A two-helix minibinder against a Roadblock/LC7 protein

The surface that the binder covered was a mixed patch of helix, strand and loop on a Roadblock/LC7 domain-containing protein from Chloroflexota. It included a largely hydrophobic face of the target's N-terminal helix, with acidic residues beside it, a neighbouring strand, and further helices and loops beyond. The structures and outcomes described here came from a structural model, so they are plausible predictions that no experiment has checked.

Target sequence: MMDRNIDRFMGFITRELGKSTLSARIPQGAHIFHGAYNDSDLTQANLDMATNILLGMTLGYVEDAPLVMIFEYRPNQETLIDLSSEVYRKGAQSLIQSVRKKSQQELSHRIDELVAA

Starting binder sequence: RDRRDRRDRRDRERDIERRKREMEREFRRFKRRTEREVDRLRRRLSEGDLRLIERFIRSNEQMYLTYYIIDYLLLNL

Co-folded model of the target and the binder:
């Protein structure tokens, strides 16, 4: 999975050299993910990663930042998807709420100890 | 009575720490590979491109940290 994301990211950077069309639209500090119309395994793995980052942001362990997917909707044609809205609507909210329900005061204290070490 | 619970928790904690070390090794490999790919393009990259690459690396690091945190969250439930 990581190797395919590196391949996609470097491909995106290479295509954006000298143009700065989509790359200029990515907010500074954004978390970057990848997807493709013809690679559902990659796309799902990246959505799972985005959900985990959203959870970390919700719990206060990850810095709040936009989540953006670079999505190939046609061969060698890409668009930017704001995952903060899409992940929220598609079911990440259900997962986040489930983890929040399981997060008790004792557990939150335990997590704080682990992060601070 | 409490002995089995303490042993089971220690076993699960060891598993979580093992996975953390595995993820740290994977992240180091990811970072090294990404840096090699960047070196191939270095002279052509803008300051904005370099910031995107840095964020890409940092986001993957934070993702691995989040998996570790979630493992502990679920363990204590």
């Amino acid at each position: 999975m990581m190797d395919r994301n590196i391949d996609r990211f470097m491909g995106f950077i290479t295509r954006e050299l000298g143009k700065s069309t989509l790359s200029a639209r990515i907010p500074q500090g954004a978390h970057i993910f990848h997807g493709a119309y013809n690679d559902s395994d990659l796309t799902q793995a990246n959505l799972d990663m985005a959900t985990n980052i959203l959870l970390g942001m919700t719990l206060g362990y990850v810095e709040d930042a936009p989540l953006v997917m670079i999505f190939e909707y046609r061969p060698n044609q890409e668009t930017l998807i704001d995952l903060s809205s899409e992940v929220y609507r598609k079911g990440a909210q259900s997962l986040i709420q489930s983890v929040r329900k399981k997060s008790q005061q004792e557990l939150s204290h335990r997590i704080d100890e682990l992060v601070a070490a | 009575r409490d002995r089995r619970d303490r042993r089971d928790r220690r076993d699960r904690e060891r598993d979580i720490e093992r996975r953390k070390r595995e993820m740290e090794r994977e992240f180091r490999r990811f970072k090294r590979r990404t840096e090699r790919e960047v070196d191939r393009l270095r002279r052509r990259l803008s300051e904005g491109d370099l910031r995107l690459i840095e964020r890409f690396i940092r986001s993957n690091e934070q993702m691995y940290l989040t998996y570790y945190i979630i493992d502990y969250l679920l363990l204590n439930l």

The binder had 77 residues, forming two helices joined by a loop. Its first helix lay against the target's Met2, Ile6 and Met10. Its second ran past the target's Phe9 and the strand at His31 and Ile32, then on to Met49, Asn52 and Tyr61. Each design was made from the best one so far, the incumbent, and compared with it.

The first design carried Arg33Gln, and the modelled interface deteriorated sharply. Arg33, in the binder's first helix, had formed salt bridges with the target's Asp3 and Asp7, hydrogen-bonded to the backbone of Asp3 and rested against Ile6. With glutamine, the binder could not be placed reliably. Glutamine is shorter and uncharged, so the likely cause was the loss of a positive charge that could reach both aspartates. The starting design remained the incumbent.

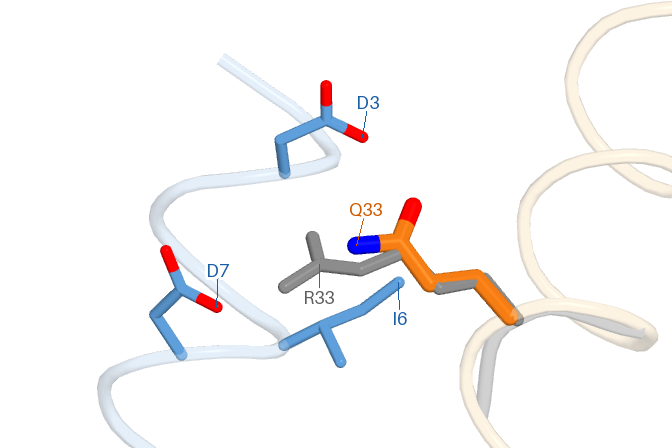
Arg33Gln beside the target's Asp3, Ile6 and Asp7, with the old side chain in gray, the new one in orange and target residues in blue. The close-ups each come from a single predicted structure, whose polar contacts are dashed; some don't hold up in repeat predictions, and the text doesn't count them.

With Ser59Thr and Gln62Asp together in the second helix, the modelled interface improved. Ser59 had touched and hydrogen-bonded to the target's His31. Threonine kept both interactions and also reached Phe33, while Asp62 lay against the target's Val62 as glutamine had. Threonine adds a methyl group without giving up the hydroxyl, which may suit a strand offering both polar and aromatic partners, but neither mutation was tested alone. Both were carried forward in the new incumbent.

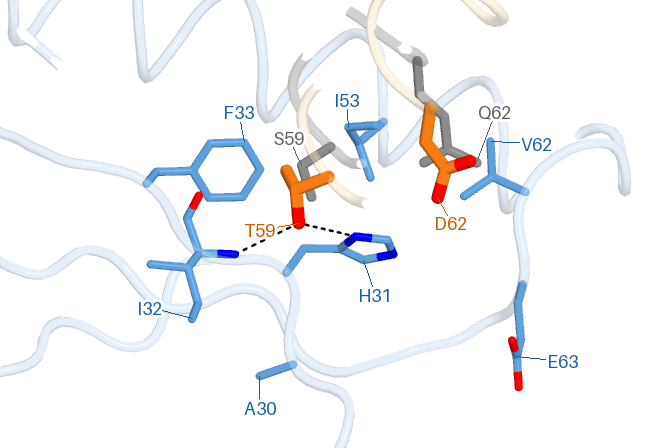
Ser59Thr and Gln62Asp with the target's His31, Ile32, Phe33 and Val62.

Arg58Gln left the modelled interface much as it was. Arg58, in the binder's second helix, had made a salt bridge with Glu63 in a target loop, whereas glutamine found no lasting partner. That charge pair apparently contributed little, as is common when water competes for the charges. The incumbent kept its arginine.

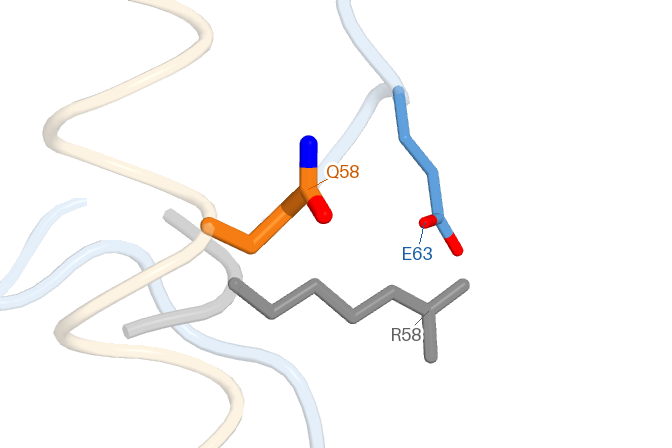
Arg58Gln near the target's Glu63.

Next came Glu37Val, with which the modelled interface deteriorated severely. Glu37, in the first helix, had lain against the target's Met10, and the valine design had no dependable placement. A hydrophobic residue might seem a natural partner for methionine, but valine is short, branched close to the backbone and less comfortable in a helix. Glutamate may also have helped steady this arginine-rich helix. The contacts could not separate these possibilities, and the mutation was dropped.

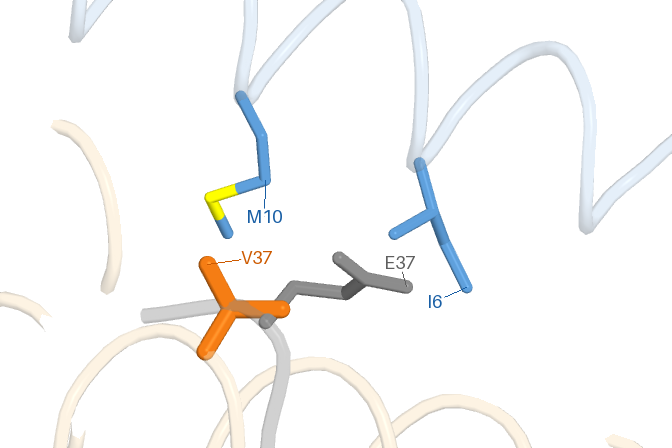
Glu37Val beside the target's Ile6 and Met10.

After Arg55Ser, the modelled interface improved. Arg55, in the second helix, had touched Gly29 in a target loop and hydrogen-bonded to its backbone. Serine gave up that bond and sat against Ile32 on the strand, while the binder's Asp62 gained contact with His31. Removing a long side chain may have let the helix settle more comfortably against the strand. This design became the incumbent.

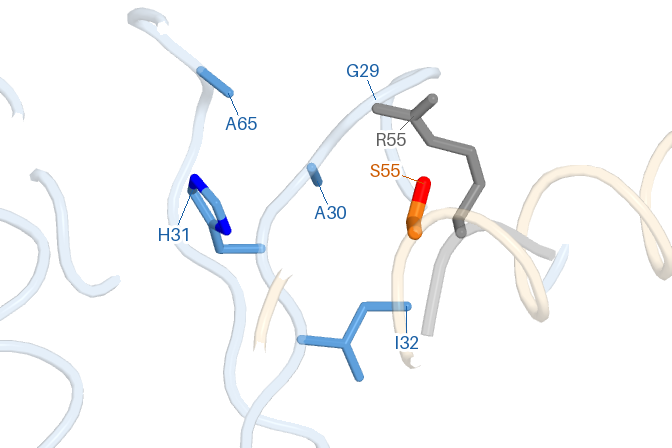
Arg55Ser with the target's Gly29, Ala30, His31 and Ile32.

The design combining Glu13Trp and Ile53Asp made the modelled interface deteriorate drastically. Glu13, in the first helix, had no persistent target contact in the incumbent, whereas Ile53, in the second, rested on the target's Phe9. The mutant yielded no trustworthy arrangement of the complex. Putting a carboxylate against an aromatic ring, where it would be hard to hydrate, was the more obvious suspect, although the bulky tryptophan could not be cleared. Neither mutation was kept.

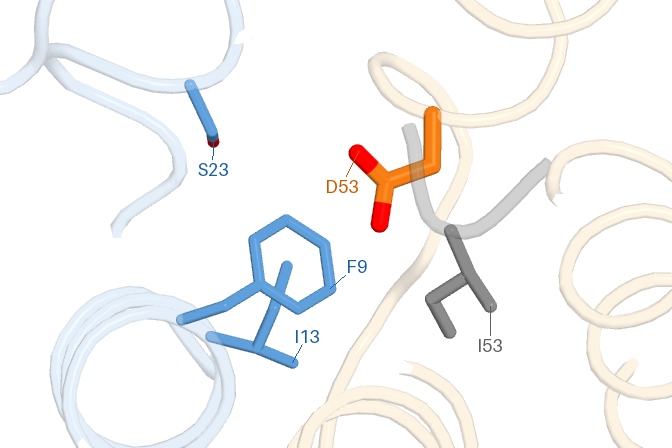
Ile53Asp, laid onto the earlier design's pose, near the target's Phe9, Ile13 and Ser23.

Arg9Ile and Tyr72Lys, one in each helix, produced no appreciable change in the modelled interface. The binder's Arg9 had been close to the like-charged Arg110 of the target. Isoleucine removed that potential repulsion but formed no regular contact of its own, and position 72 held no steady contact as either tyrosine or lysine. Both sites appeared peripheral, and the incumbent stood.

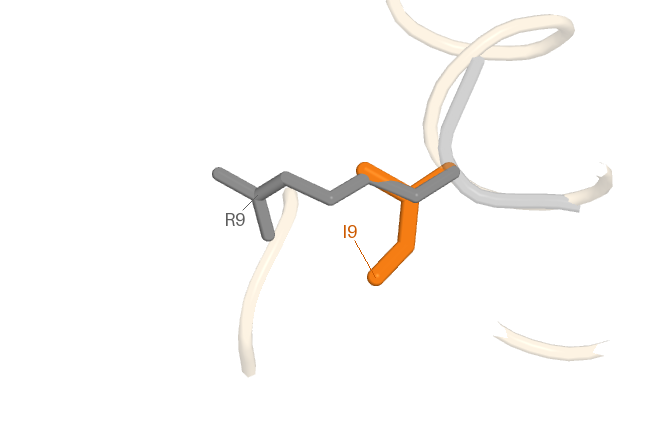
Arg9Ile, with the old binder laid onto the new pose and no target residue near enough to be drawn.

When Ser55Asn was paired with Asp62Gln, the modelled interface held about level. Asparagine kept serine's contact with the target's Ile32, touched Gly29 and Ala30, and hydrogen-bonded to the backbone of Ala30. The restored Gln62 met His31 and Val62 just as aspartate had. Unless the mutations offset each other, position 55 accepted either compact polar residue and position 62 did not need a charge. Ser55 and Asp62 stayed.

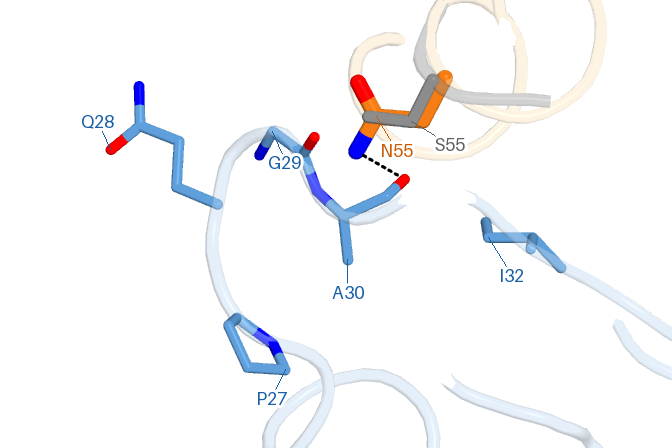
Ser55Asn beside the target's Gly29, Ala30 and Ile32.

Arg33Ala with Ser55Pro brought a steep deterioration of the modelled interface. Alanine lost the salt bridges to the target's Asp3 and Asp7 and the backbone hydrogen bond, and merely grazed Ile6. Proline only brushed Gly29, Ala30 and Ile32. The binder shifted, bringing its Leu45 against the target's Ile13 and its Arg9 away from Arg110. The result agreed with the earlier loss of Arg33, but proline, which cannot donate a backbone hydrogen bond, may also have disturbed the second helix. Both mutations were discarded.

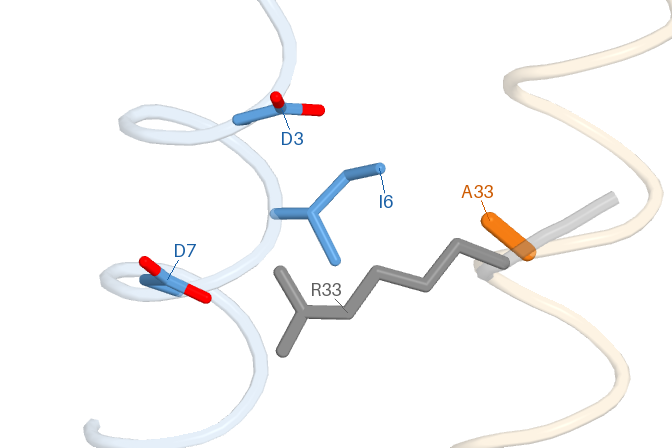
Arg33Ala with the target's Asp3, Ile6 and Asp7.

In the binder's connecting loop, Arg44Lys and Leu45Ile were tried together, and the modelled interface deteriorated greatly. Lysine lay against the target's Leu17 as arginine had. Leu45 had lightly touched Ile13 and Leu17, and isoleucine retained only the touch on Leu17. Such small contact changes did not explain so large a loss. Isoleucine branches at its first side-chain carbon and may have strained the turn between the helices. The incumbent kept its loop.

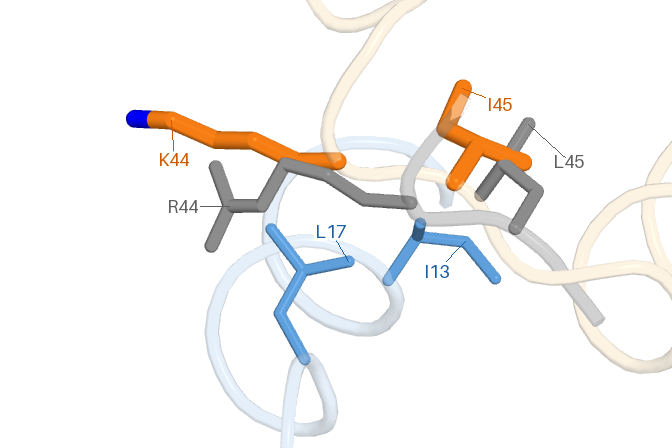
Arg44Lys and Leu45Ile near the target's Ile13 and Leu17.

Met63Tyr neither improved nor weakened the modelled interface noticeably. Met63, in the second helix, had rested against the target's Met49. Tyrosine spread across Met49, Asn52 and Ile53, and elsewhere the binder's Arg29 met Met2. The site evidently had room for a ring, but broader contact brought no predicted benefit, so methionine was retained.

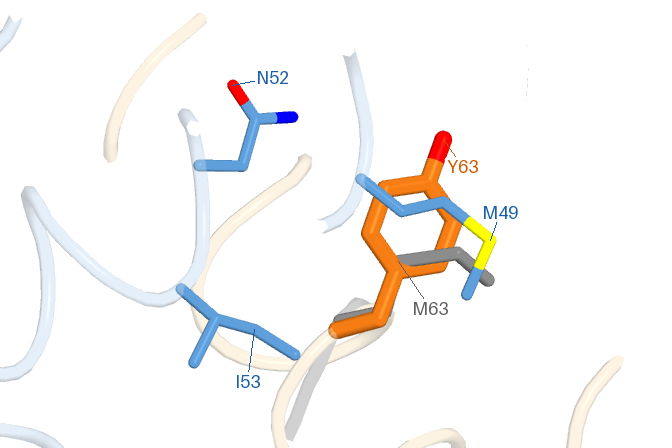
Met63Tyr against the target's Met49, Asn52 and Ile53.

Under Arg58Gly and Tyr68Phe, both in the second helix, the modelled interface deteriorated. In this incumbent, Arg58 hydrogen-bonded to the backbone of the target's Gly29, and glycine lost that bond. Position 68 had no sustained target contact before or after. Since glutamine had been tolerated at position 58 in an earlier design, glycine's tendency to loosen a helix was a plausible cause, though an effect of Phe68 could not be excluded. The pair was set aside.

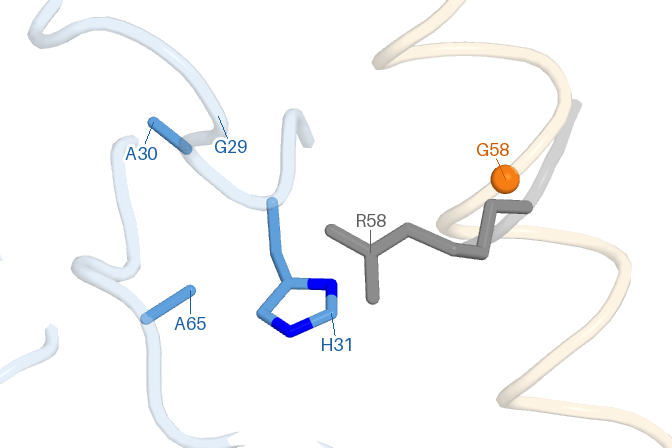
Arg58Gly near the target's Gly29, Ala30 and His31.

Arg9Asp and Leu45Val followed, and the modelled interface deteriorated heavily. Aspartate offered a charge opposite to the target's Arg110 but hardly reached it. Valine lost leucine's light contact with Ile13 and only skimmed Leu17, while the binder's Tyr72 gained contact with Leu114. Position 9 had accepted isoleucine, whereas both designs with a beta-branched residue at position 45 had fared badly. This pointed towards the loop, although Leu45 was never changed alone. The incumbent was unchanged.

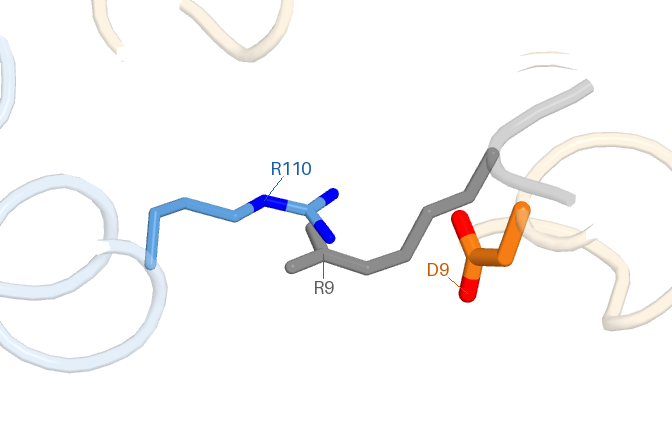
Arg9Asp and the target's Arg110, with the old binder laid onto the new pose.

For Leu41Met, the modelled interface stayed essentially the same. Leu41, late in the first helix, had made glancing contact with the target's Met10, Ile13, Thr14 and Leu17. Methionine did likewise, except at Leu17. The two side chains are similar in size and both hydrophobic, which probably made them interchangeable at this loose contact. Leucine remained.

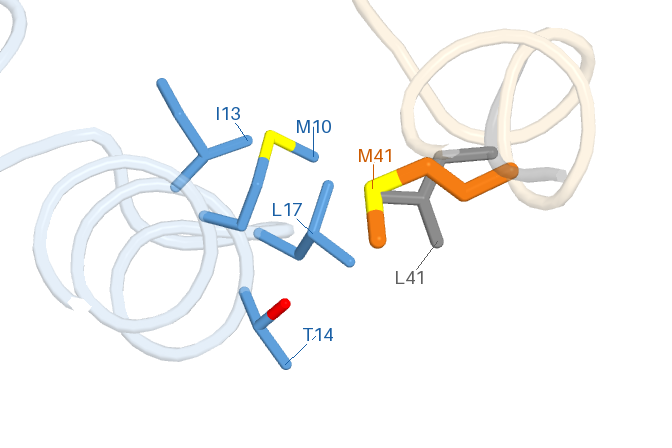
Leu41Met with the target's Met10, Ile13, Thr14 and Leu17.

Thr34Ile and Phe56Tyr entered together, and the modelled interface improved. Thr34, in the first helix, had scarcely reached the target's Ile6, whereas isoleucine sat firmly against it. Phe56, in the second helix, had contacted Asn5, Ile6, Phe9 and Ile32. Tyrosine kept Phe9 and Ile32, exchanged Ile6 for His34 and hydrogen-bonded to the backbone of Asn5. Meanwhile, the binder's Val38 lost contact with Met10, and its Ser55 with Ile32. Better hydrophobic cover of Ile6 and a polar anchor for the ring could each have helped, so the credit belonged to the pair. Both passed into the new incumbent.

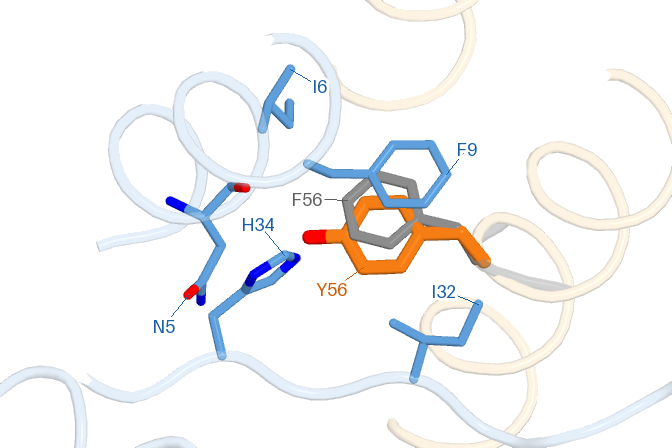
Phe56Tyr among the target's Asn5, Ile6, Phe9, Ile32 and His34.

Asp49Leu made little difference to the modelled interface. Asp49, early in the second helix, had just brushed the target's Ile13 and Leu17, while leucine lay against Glu16 and Leu17. The binder's Leu52 traded Ile13 and Ser23 for Phe12 and Ile32, and its Ile53 picked up Ile13. The added hydrophobic surface seemed to rearrange the local packing without improving it overall, and the mutation was not adopted.

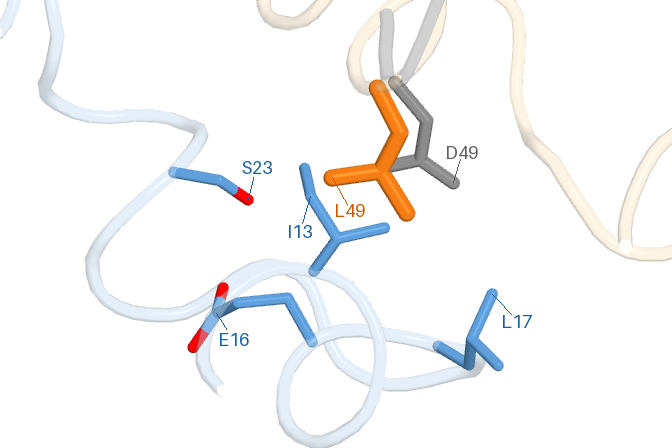
Asp49Leu near the target's Ile13, Glu16, Leu17 and Ser23.

With Leu74Ile, the modelled interface was about equal to the incumbent's. Near the end of the binder's second helix, neither residue engaged the target consistently, so there was probably little for the swap to alter. Leu74 was kept.

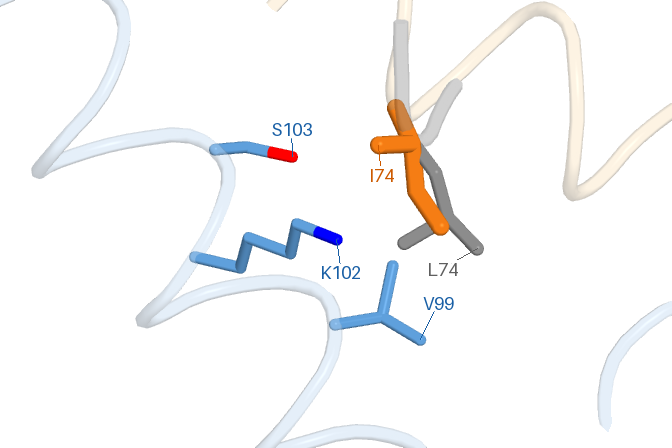
Leu74Ile near the target's Val99, Lys102 and Ser103, with the old binder laid onto the new pose.

The best design overall therefore carried Thr34Ile, Arg55Ser, Phe56Tyr, Ser59Thr and Gln62Asp. Its modelled interface was greatly improved over the start and was predicted with confidence.

Final binder sequence: RDRRDRRDRRDRERDIERRKREMEREFRRFKRRIEREVDRLRRRLSEGDLRLIESYIRTNEDMYLTYYIIDYLLLNL

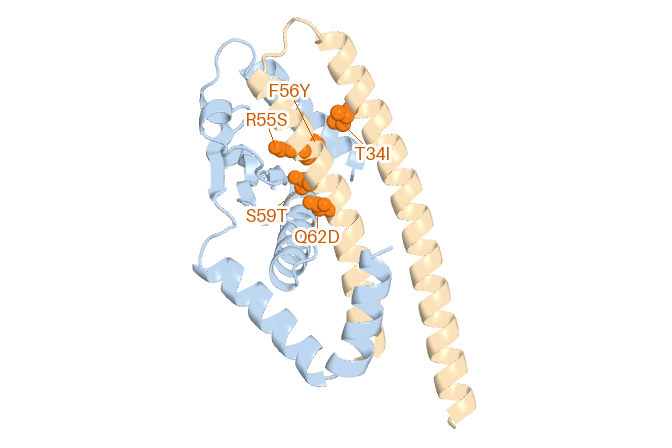
The whole final complex, with the target in pale blue, the binder in pale orange and side chains that differ from the start as orange spheres.

Against the target's N-terminal helix, the predictions favored a long, positively charged arginine at binder position 33 for Asp3 and Asp7, and glutamate over valine at 37 beside Met10. They also favored hydrophobic cover, with Phe30 and Ile34 at the target's Ile6 and Ile53 at its Phe9. Along the target's strand, the preferred combination was a compact polar residue at 55, tyrosine at 56 and threonine at 59, the last two offering both packing and hydrogen bonds. Position 62 accepted aspartate or glutamine, and 63 methionine or tyrosine. The binder's Leu52, Thr66, Ile69 and Ile70 also contributed contacts, but their preferences went untested.

The predictions argued against shortening and neutralizing Arg33 or putting valine at 37. Less certainly, because the mutations came in pairs, they argued against a charge facing Phe9, proline or glycine within the second helix, and altering the Arg44 and Leu45 loop, especially with beta-branched residues. Extra contact alone, as at positions 49 and 63, brought no predicted gain.